Designing a minibinder against a nuclear transport factor 2 family protein

The target was a nuclear transport factor 2 family protein from Alphaproteobacteria.

Target sequence: MNSDLSRAKQMAREFFDLANKDGLEAAVAILPDDCIWWNAKTVTDRKGILEVARSVTQQLAEPLSFTISTMTAEDDRVAVEAQSSALLTNGSRYANQYHFLFFLRGDEIARVNEHCDTDHAVSIFGALA

Starting binder: GKKVYAPPFFIPYKGENVFVIITAEEEKPGVFKVEVLNLNLNGPKVILEFTITDKKNDPKAVLKEAVKKLKELLQ

In silico complex, binder last:
Amino acid sequence: MNSDLSRAKQMAREFFDLANKDGLEAAVAILPDDCIWWNAKTVTDRKGILEVARSVTQQLAEPLSFTISTMTAEDDRVAVEAQSSALLTNGSRYANQYHFLFFLRGDEIARVNEHCDTDHAVSIFGALA
Amino acid sequence: GKKVYAPPFFIPYKGENVFVIITAEEEKPGVFKVEVLNLNLNGPKVILEFTITDKKNDPKAVLKEAVKKLKELLQ
């Protein structure tokens, strides 16, 4: 029981560790092809979130940094509260707060529900050029 | 050529606000194919595409022009 929940939390931690070390694209690339990524604005598969990761990454002046504040696990789910920040090439600073819900399937992340300040994300990344 | 990305944003499309990613890729010298991708459960879908010619071969200028042209097509 406790060792299974610790392993589940470690899987979520490894996703963010990879994002911090090698960038968003690298972290997304470890997800299975049929992984579902949801946020309040859209839902897509691995191909779609990979396009988002590439778009975001091209805007960054420094690596996007995630900091996990807490994790809660039950059954096949891990809830993660986290923060991220990065300076963009246009001089803006992105700094957001998240609640991620990871749905696990064996040793894979099958779905991610991403909750964040979507107004902030849109104002920083989604502004029309 | 290598694909370049504009920042993602929302556009009004067919009565809804949709989240899009604009990409540009050089198909031949100075000629760029621009795709506007909308995301969904079946992956990204191209909802608009057009060509931009830029003899200076400057991807940032192409993306800026692509956003401008997209705004014109939506109005």

Nothing was measured in a laboratory: every structure and effect described here was computed.

Candidate 1. F9->H/K71->F replaced two binder residues. F9, in the first strand, lay against target G126 and L128, while K71, in the helix, touched target L128 and hydrogen-bonded to the backbone of A129. The prediction: a much worse binder. No reliable pose emerged. Either replacement could have disturbed the hold on the target's C-terminal end.

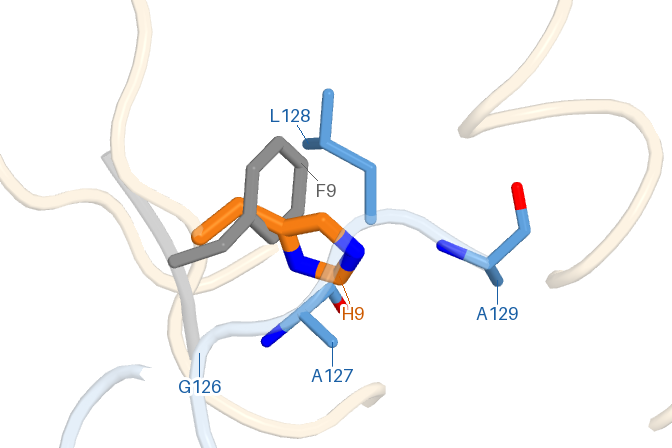
F9->H overlaid on the incumbent's pose near target G126 and L128, with the old side chain gray, the new one orange and target residues blue. Each close-up shows one of several predicted models, with close polar atoms joined by dashes; the text goes by what most predictions agree on, which may be fewer bonds.

Candidate 2. In P8->S/F9->H, the F9 replacement was paired with one at loop residue P8, which grazed target S55, F125 and G126. With these, the binder was predicted to hold the target far less firmly, and its placement was uncertain. The polar histidine shared with candidate 1 was a suspect, but was never tried alone.

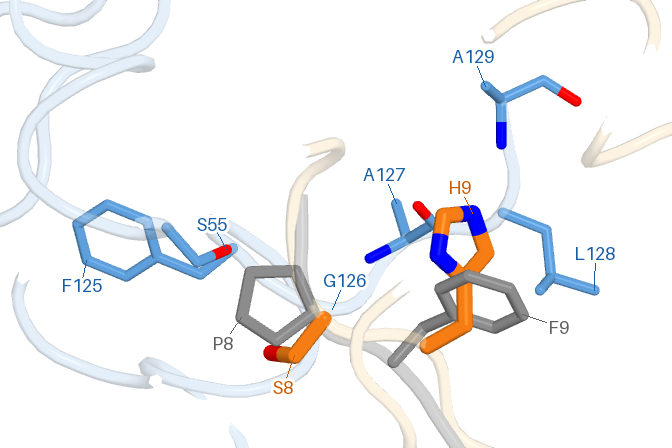
P8->S/F9->H overlaid on the incumbent's pose near target S55, F125, G126 and L128.

Candidate 3. F10->K/F19->V removed two aromatic rings from the binder's strands. F10 had rested on target K41, and F19 on target T42. The modeled complex suggested much looser binding than the incumbent's, with no dependable pose. A lysine facing a lysine may have been repelled, or the loss of nonpolar bulk may have mattered more.

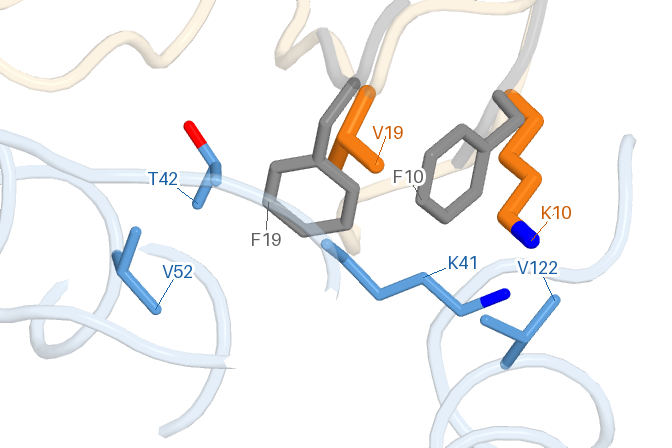
F10->K/F19->V overlaid on the incumbent's pose near target K41, T42, V52 and V122.

Candidate 4. F19->L/N42->E altered the ring on target T42 and a loop asparagine that just reached target D45. Computationally, this binder compared very unfavorably with the incumbent. Its position was unresolved, and the loss could not be assigned to either replacement.

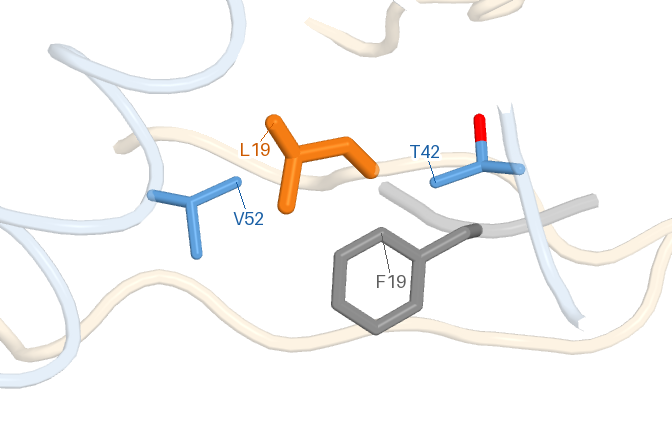
F19->L overlaid on the incumbent's pose near target T42 and V52.

Candidate 5. Y5->D/A6->H changed the binder's N-terminal loop. Y5 lay along target helix residues E51, R54, S55 and Q58, hydrogen-bonded to E51, and made backbone hydrogen bonds to Q58 and Q59. The backbone of A6 bonded to target S55. The expected result: a far worse binder, without a credible pose. Aspartate gave up the ring and put negative charge near target E51, though the bulkier histidine may also have contributed.

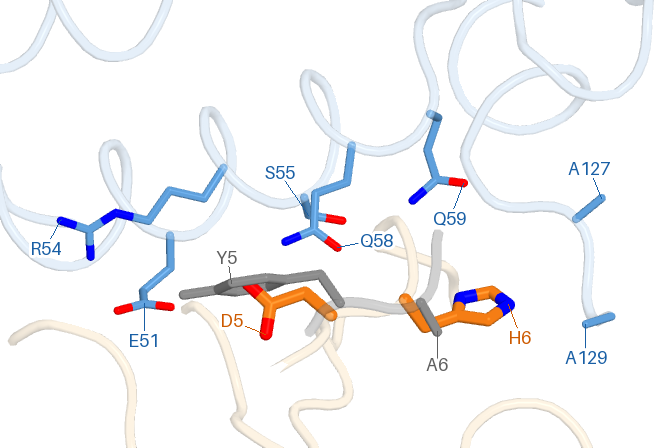
Y5->D/A6->H overlaid on the incumbent's pose near target E51, R54, S55, Q58 and Q59.

Candidate 6. P7->T replaced a loop proline that sat against target Q59 and F125. With threonine, the modeled binder held the target less firmly. The new residue only brushed target S55, Q59, F125 and L128. Binder L63 gained contact with target L128, but Y5 lost its packing on target E51 and R54 and its backbone bond to Q59. The rigid proline had probably helped position Y5.

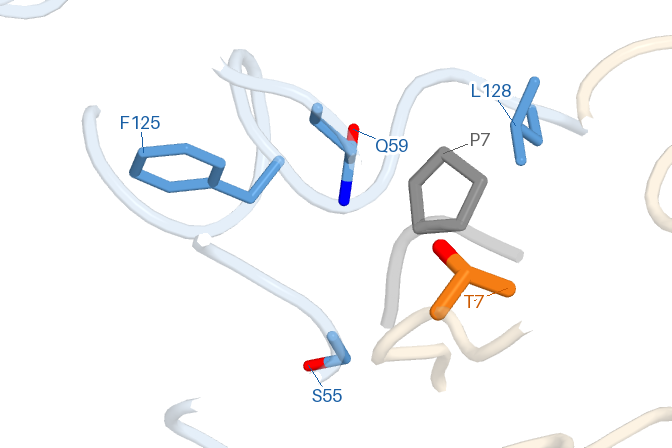
P7->T beside target S55, Q59, F125 and L128.

Candidate 7. Y5->H put a smaller ring in place of the tyrosine that lay on the target helix and bonded to its E51. Modeling suggested that this loosened binding relative to the incumbent. No trustworthy pose was found. Histidine can form hydrogen bonds, but may have been too short to reach as tyrosine did.

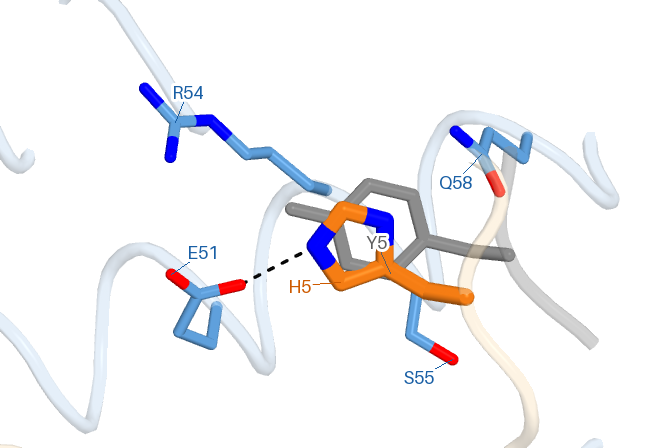
Y5->H beside target E51, R54, S55 and Q58.

Candidate 8. Y5->F kept the ring that covered the target helix and removed only the hydroxyl, the likely partner of target E51. In the computation, this binder compared very poorly with the incumbent and had no well-defined pose. Taken with candidate 7, this implied that the site needed both a ring and a well-placed hydrogen-bond donor.

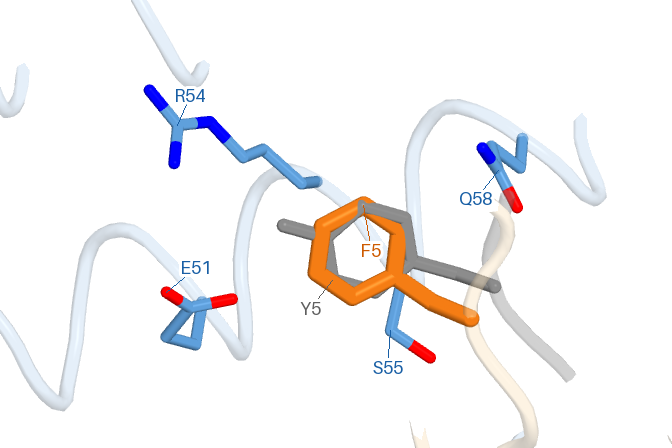
Y5->F beside target E51, R54, S55 and Q58.

Candidate 9. P7->L/F10->L put leucines in place of the proline on target Q59 and F125 and the ring on target K41. The prediction: a worse binder, of uncertain placement. Leucine kept both positions nonpolar, so shape or loop rigidity seemed to matter as well.

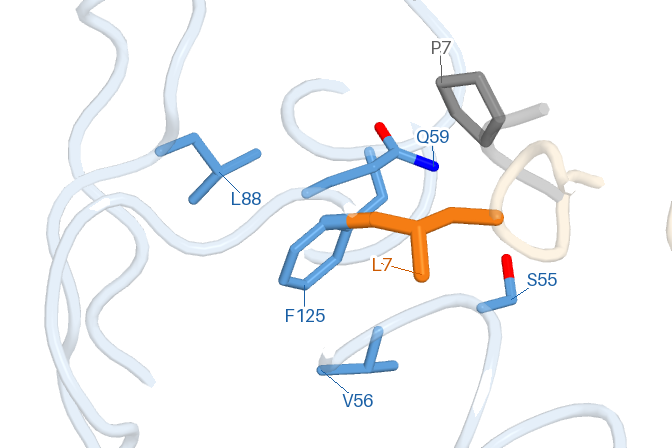
P7->L beside target S55, V56, Q59 and F125.

Candidate 10. P7->A/F10->Y shrank the residue on target Q59 and F125 and added a hydroxyl to the ring on target K41. With this pair, the binder was expected to hold the target less firmly, and no reliable pose resulted. The missing proline again offered an explanation, although the tyrosine's share was unknown.

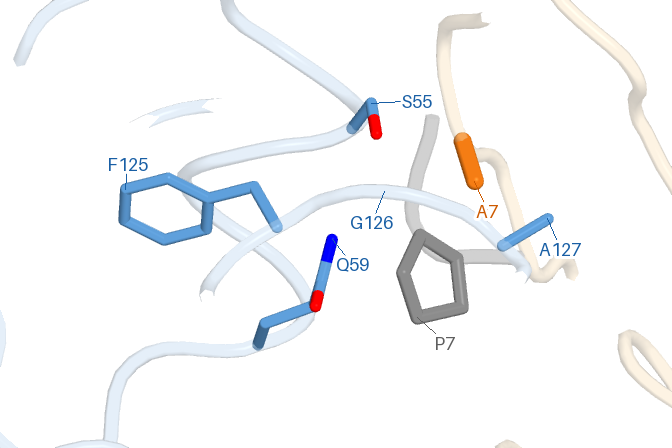
P7->A beside target S55, Q59 and F125.

Candidate 11. N42->D made an acid of the binder loop residue that lightly touched target D45. The modeled complex suggested tighter binding, and this design became the incumbent, with D42 carried forward. The aspartate still only grazed target D45. The contacts did not explain the gain, especially as like charges would ordinarily repel.

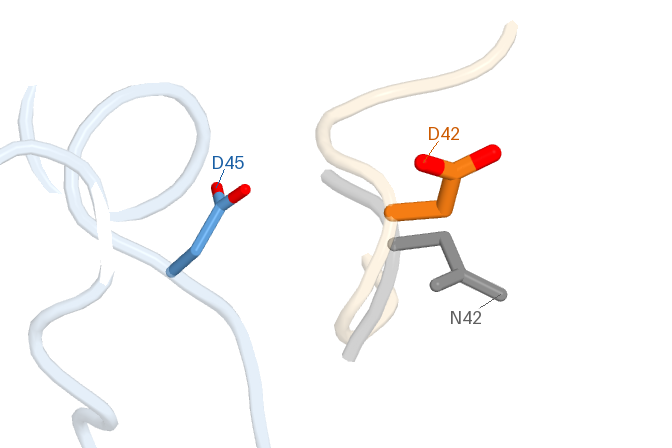
N42->D beside target D45.

Candidate 12. P44->S replaced a proline in the binder's fourth strand that nestled against target K47, G48 and E51. Computationally, the variant bound far less favorably than the new incumbent, and could not be placed reliably. Glycine leaves room on a helix surface, and the compact, nonpolar proline probably fitted over target G48 better than serine could.

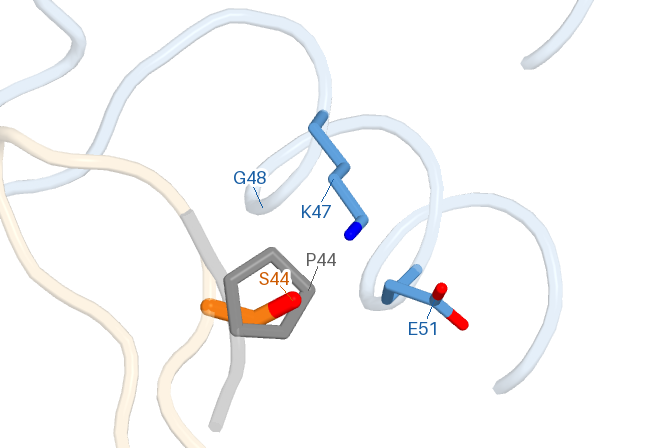
P44->S beside target K47, G48 and E51.

Candidate 13. L41->S put a small polar residue in place of a loop leucine, which in the incumbent leaned on target V43. The forecast: essentially no change in binding, so the incumbent stayed. S41 formed a backbone-to-backbone hydrogen bond with target V43. Binder P8, F10 and F19 gained contacts with target S55, V122 and V52, respectively, while binder G43 lost a backbone bond to target D45. These gains may have offset the losses.

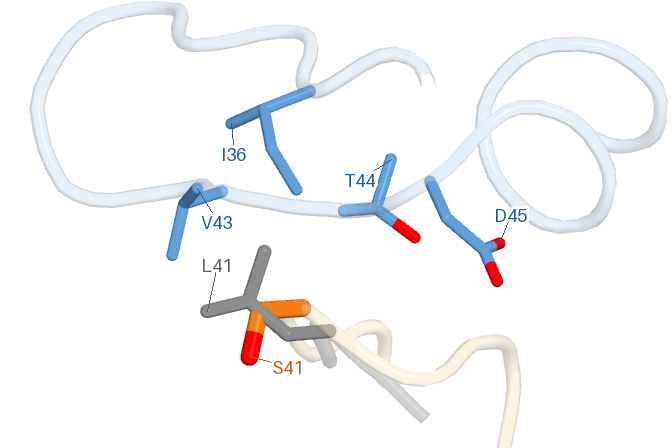
L41->S beside target I36, V43, T44 and D45.

Candidate 14. F10->V exchanged the ring on target K41 for a short, branched side chain. With valine, the binder was predicted to hold the target less firmly. V10 just skimmed target T42. Binder P7, P8 and F19 found new contacts, but Y5 and P7 lost their links to target Q59, and binder I21 left target V52. The smaller residue apparently let the interface shift.

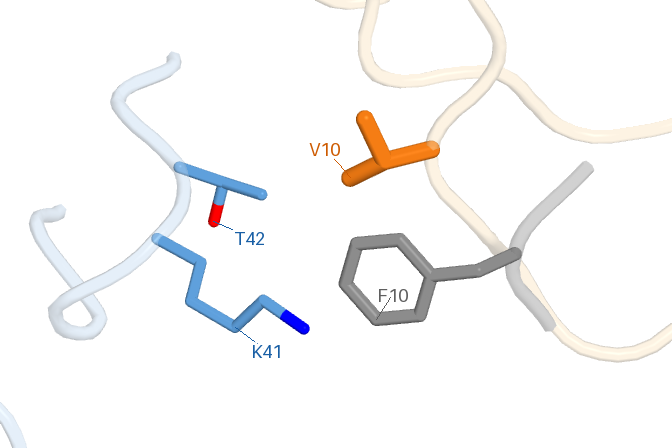
F10->V beside target K41 and T42.

Candidate 15. F10->L placed a longer aliphatic side chain at the same position facing target K41. The modeled complex pointed to much looser binding than the incumbent's. L10 still touched target K41, and binder P7 gained target G126, but Y5 lost its backbone bond to target Q59 and binder L37 left target E51. The ring thus seemed to matter for seating the whole binder. Why leucine fared worse than valine was unclear.

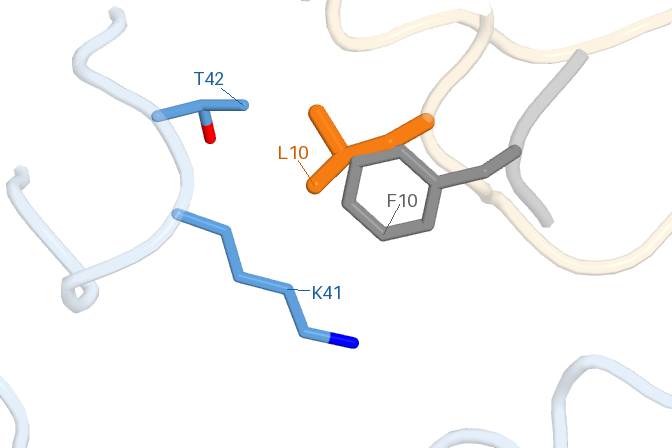
F10->L beside target K41 and T42.

Candidate 16. I21->K introduced a charge in the second strand, where isoleucine pressed on target E51 and V52. By computation, this binder compared very unfavorably with the incumbent and lacked a convincing pose. Although lysine might have paired with target E51, burying its charge against V52 probably cost more.

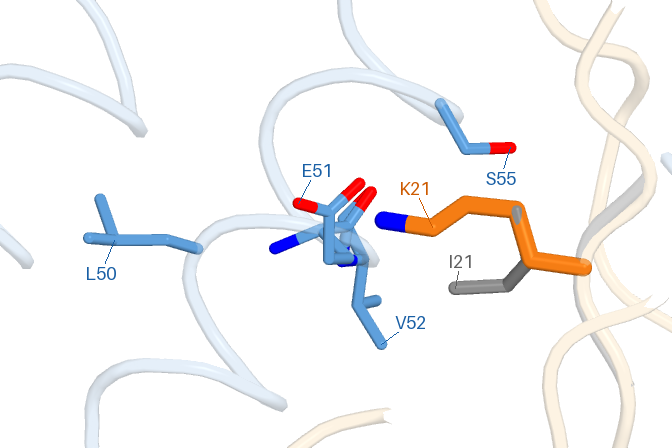
I21->K overlaid on the incumbent's pose near target E51, V52 and S55.

Candidate 17. F19->M/L41->I changed the ring on target T42 and the leucine on target V43. The prediction: a better binder, which became the incumbent. M19 lay against target V52, while I41 kept the V43 contact and added a backbone-to-backbone hydrogen bond to it. Binder P8 settled onto target S55, V56 and F125. Binder F10, L39 and G43 lost their links to target K41, T44 and D45, respectively. Flexible methionine and strand-favoring isoleucine may have allowed a closer fit, but neither was tested alone.

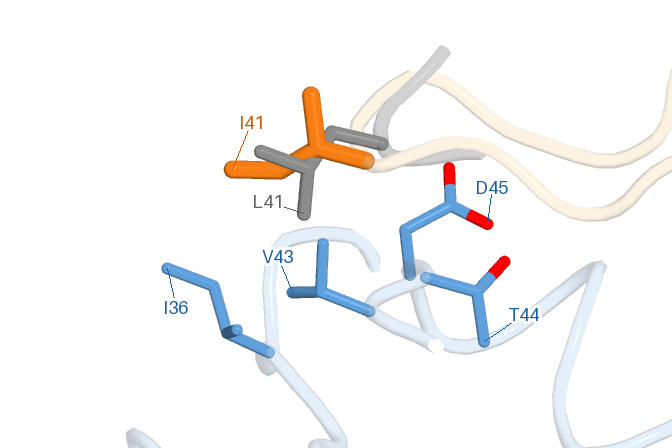
L41->I beside target I36, V43, T44 and D45.

The best design overall was candidate 17, carrying F19->M/L41->I/N42->D. It was predicted to bind far better than the starting design, with a confidently modeled interface.

Final binder: GKKVYAPPFFIPYKGENVMVIITAEEEKPGVFKVEVLNLNIDGPKVILEFTITDKKNDPKAVLKEAVKKLKELLQ

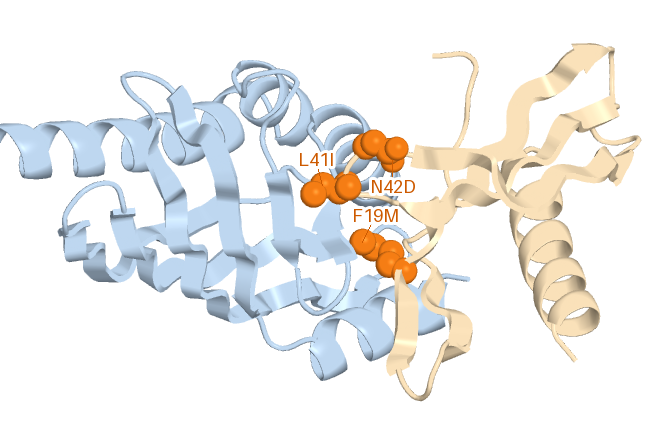
The final complex, with the target pale blue, the binder pale orange and the side chains that differ from the start as orange spheres.

The predictions favored a binder that covered the target helix from K47 to Q59. There, binder position 5 needed tyrosine, with its ring on the helix and its hydroxyl available to target E51. Proline was preferred at binder position 7, against target Q59 and F125, and at 44, over target G48. Nonpolar isoleucine suited position 21, on target V52. Phenylalanine was preferred at position 10, where it finally rested on target V122.

Along the target strand at V43 and T44, the favored design made backbone hydrogen bonds from binder positions 41 and 40, and the side chain at 41 appeared more forgiving. Aspartate at binder position 42 helped for reasons unexplained, while methionine at 19 and isoleucine at 41 were supported only as a pair. The predictions argued against replacing binder Y5, P7 or P44, trading the F10 ring for an aliphatic side chain, or placing lysine at position 21. Histidine at position 9 was also disfavored, though only in combination with other replacements.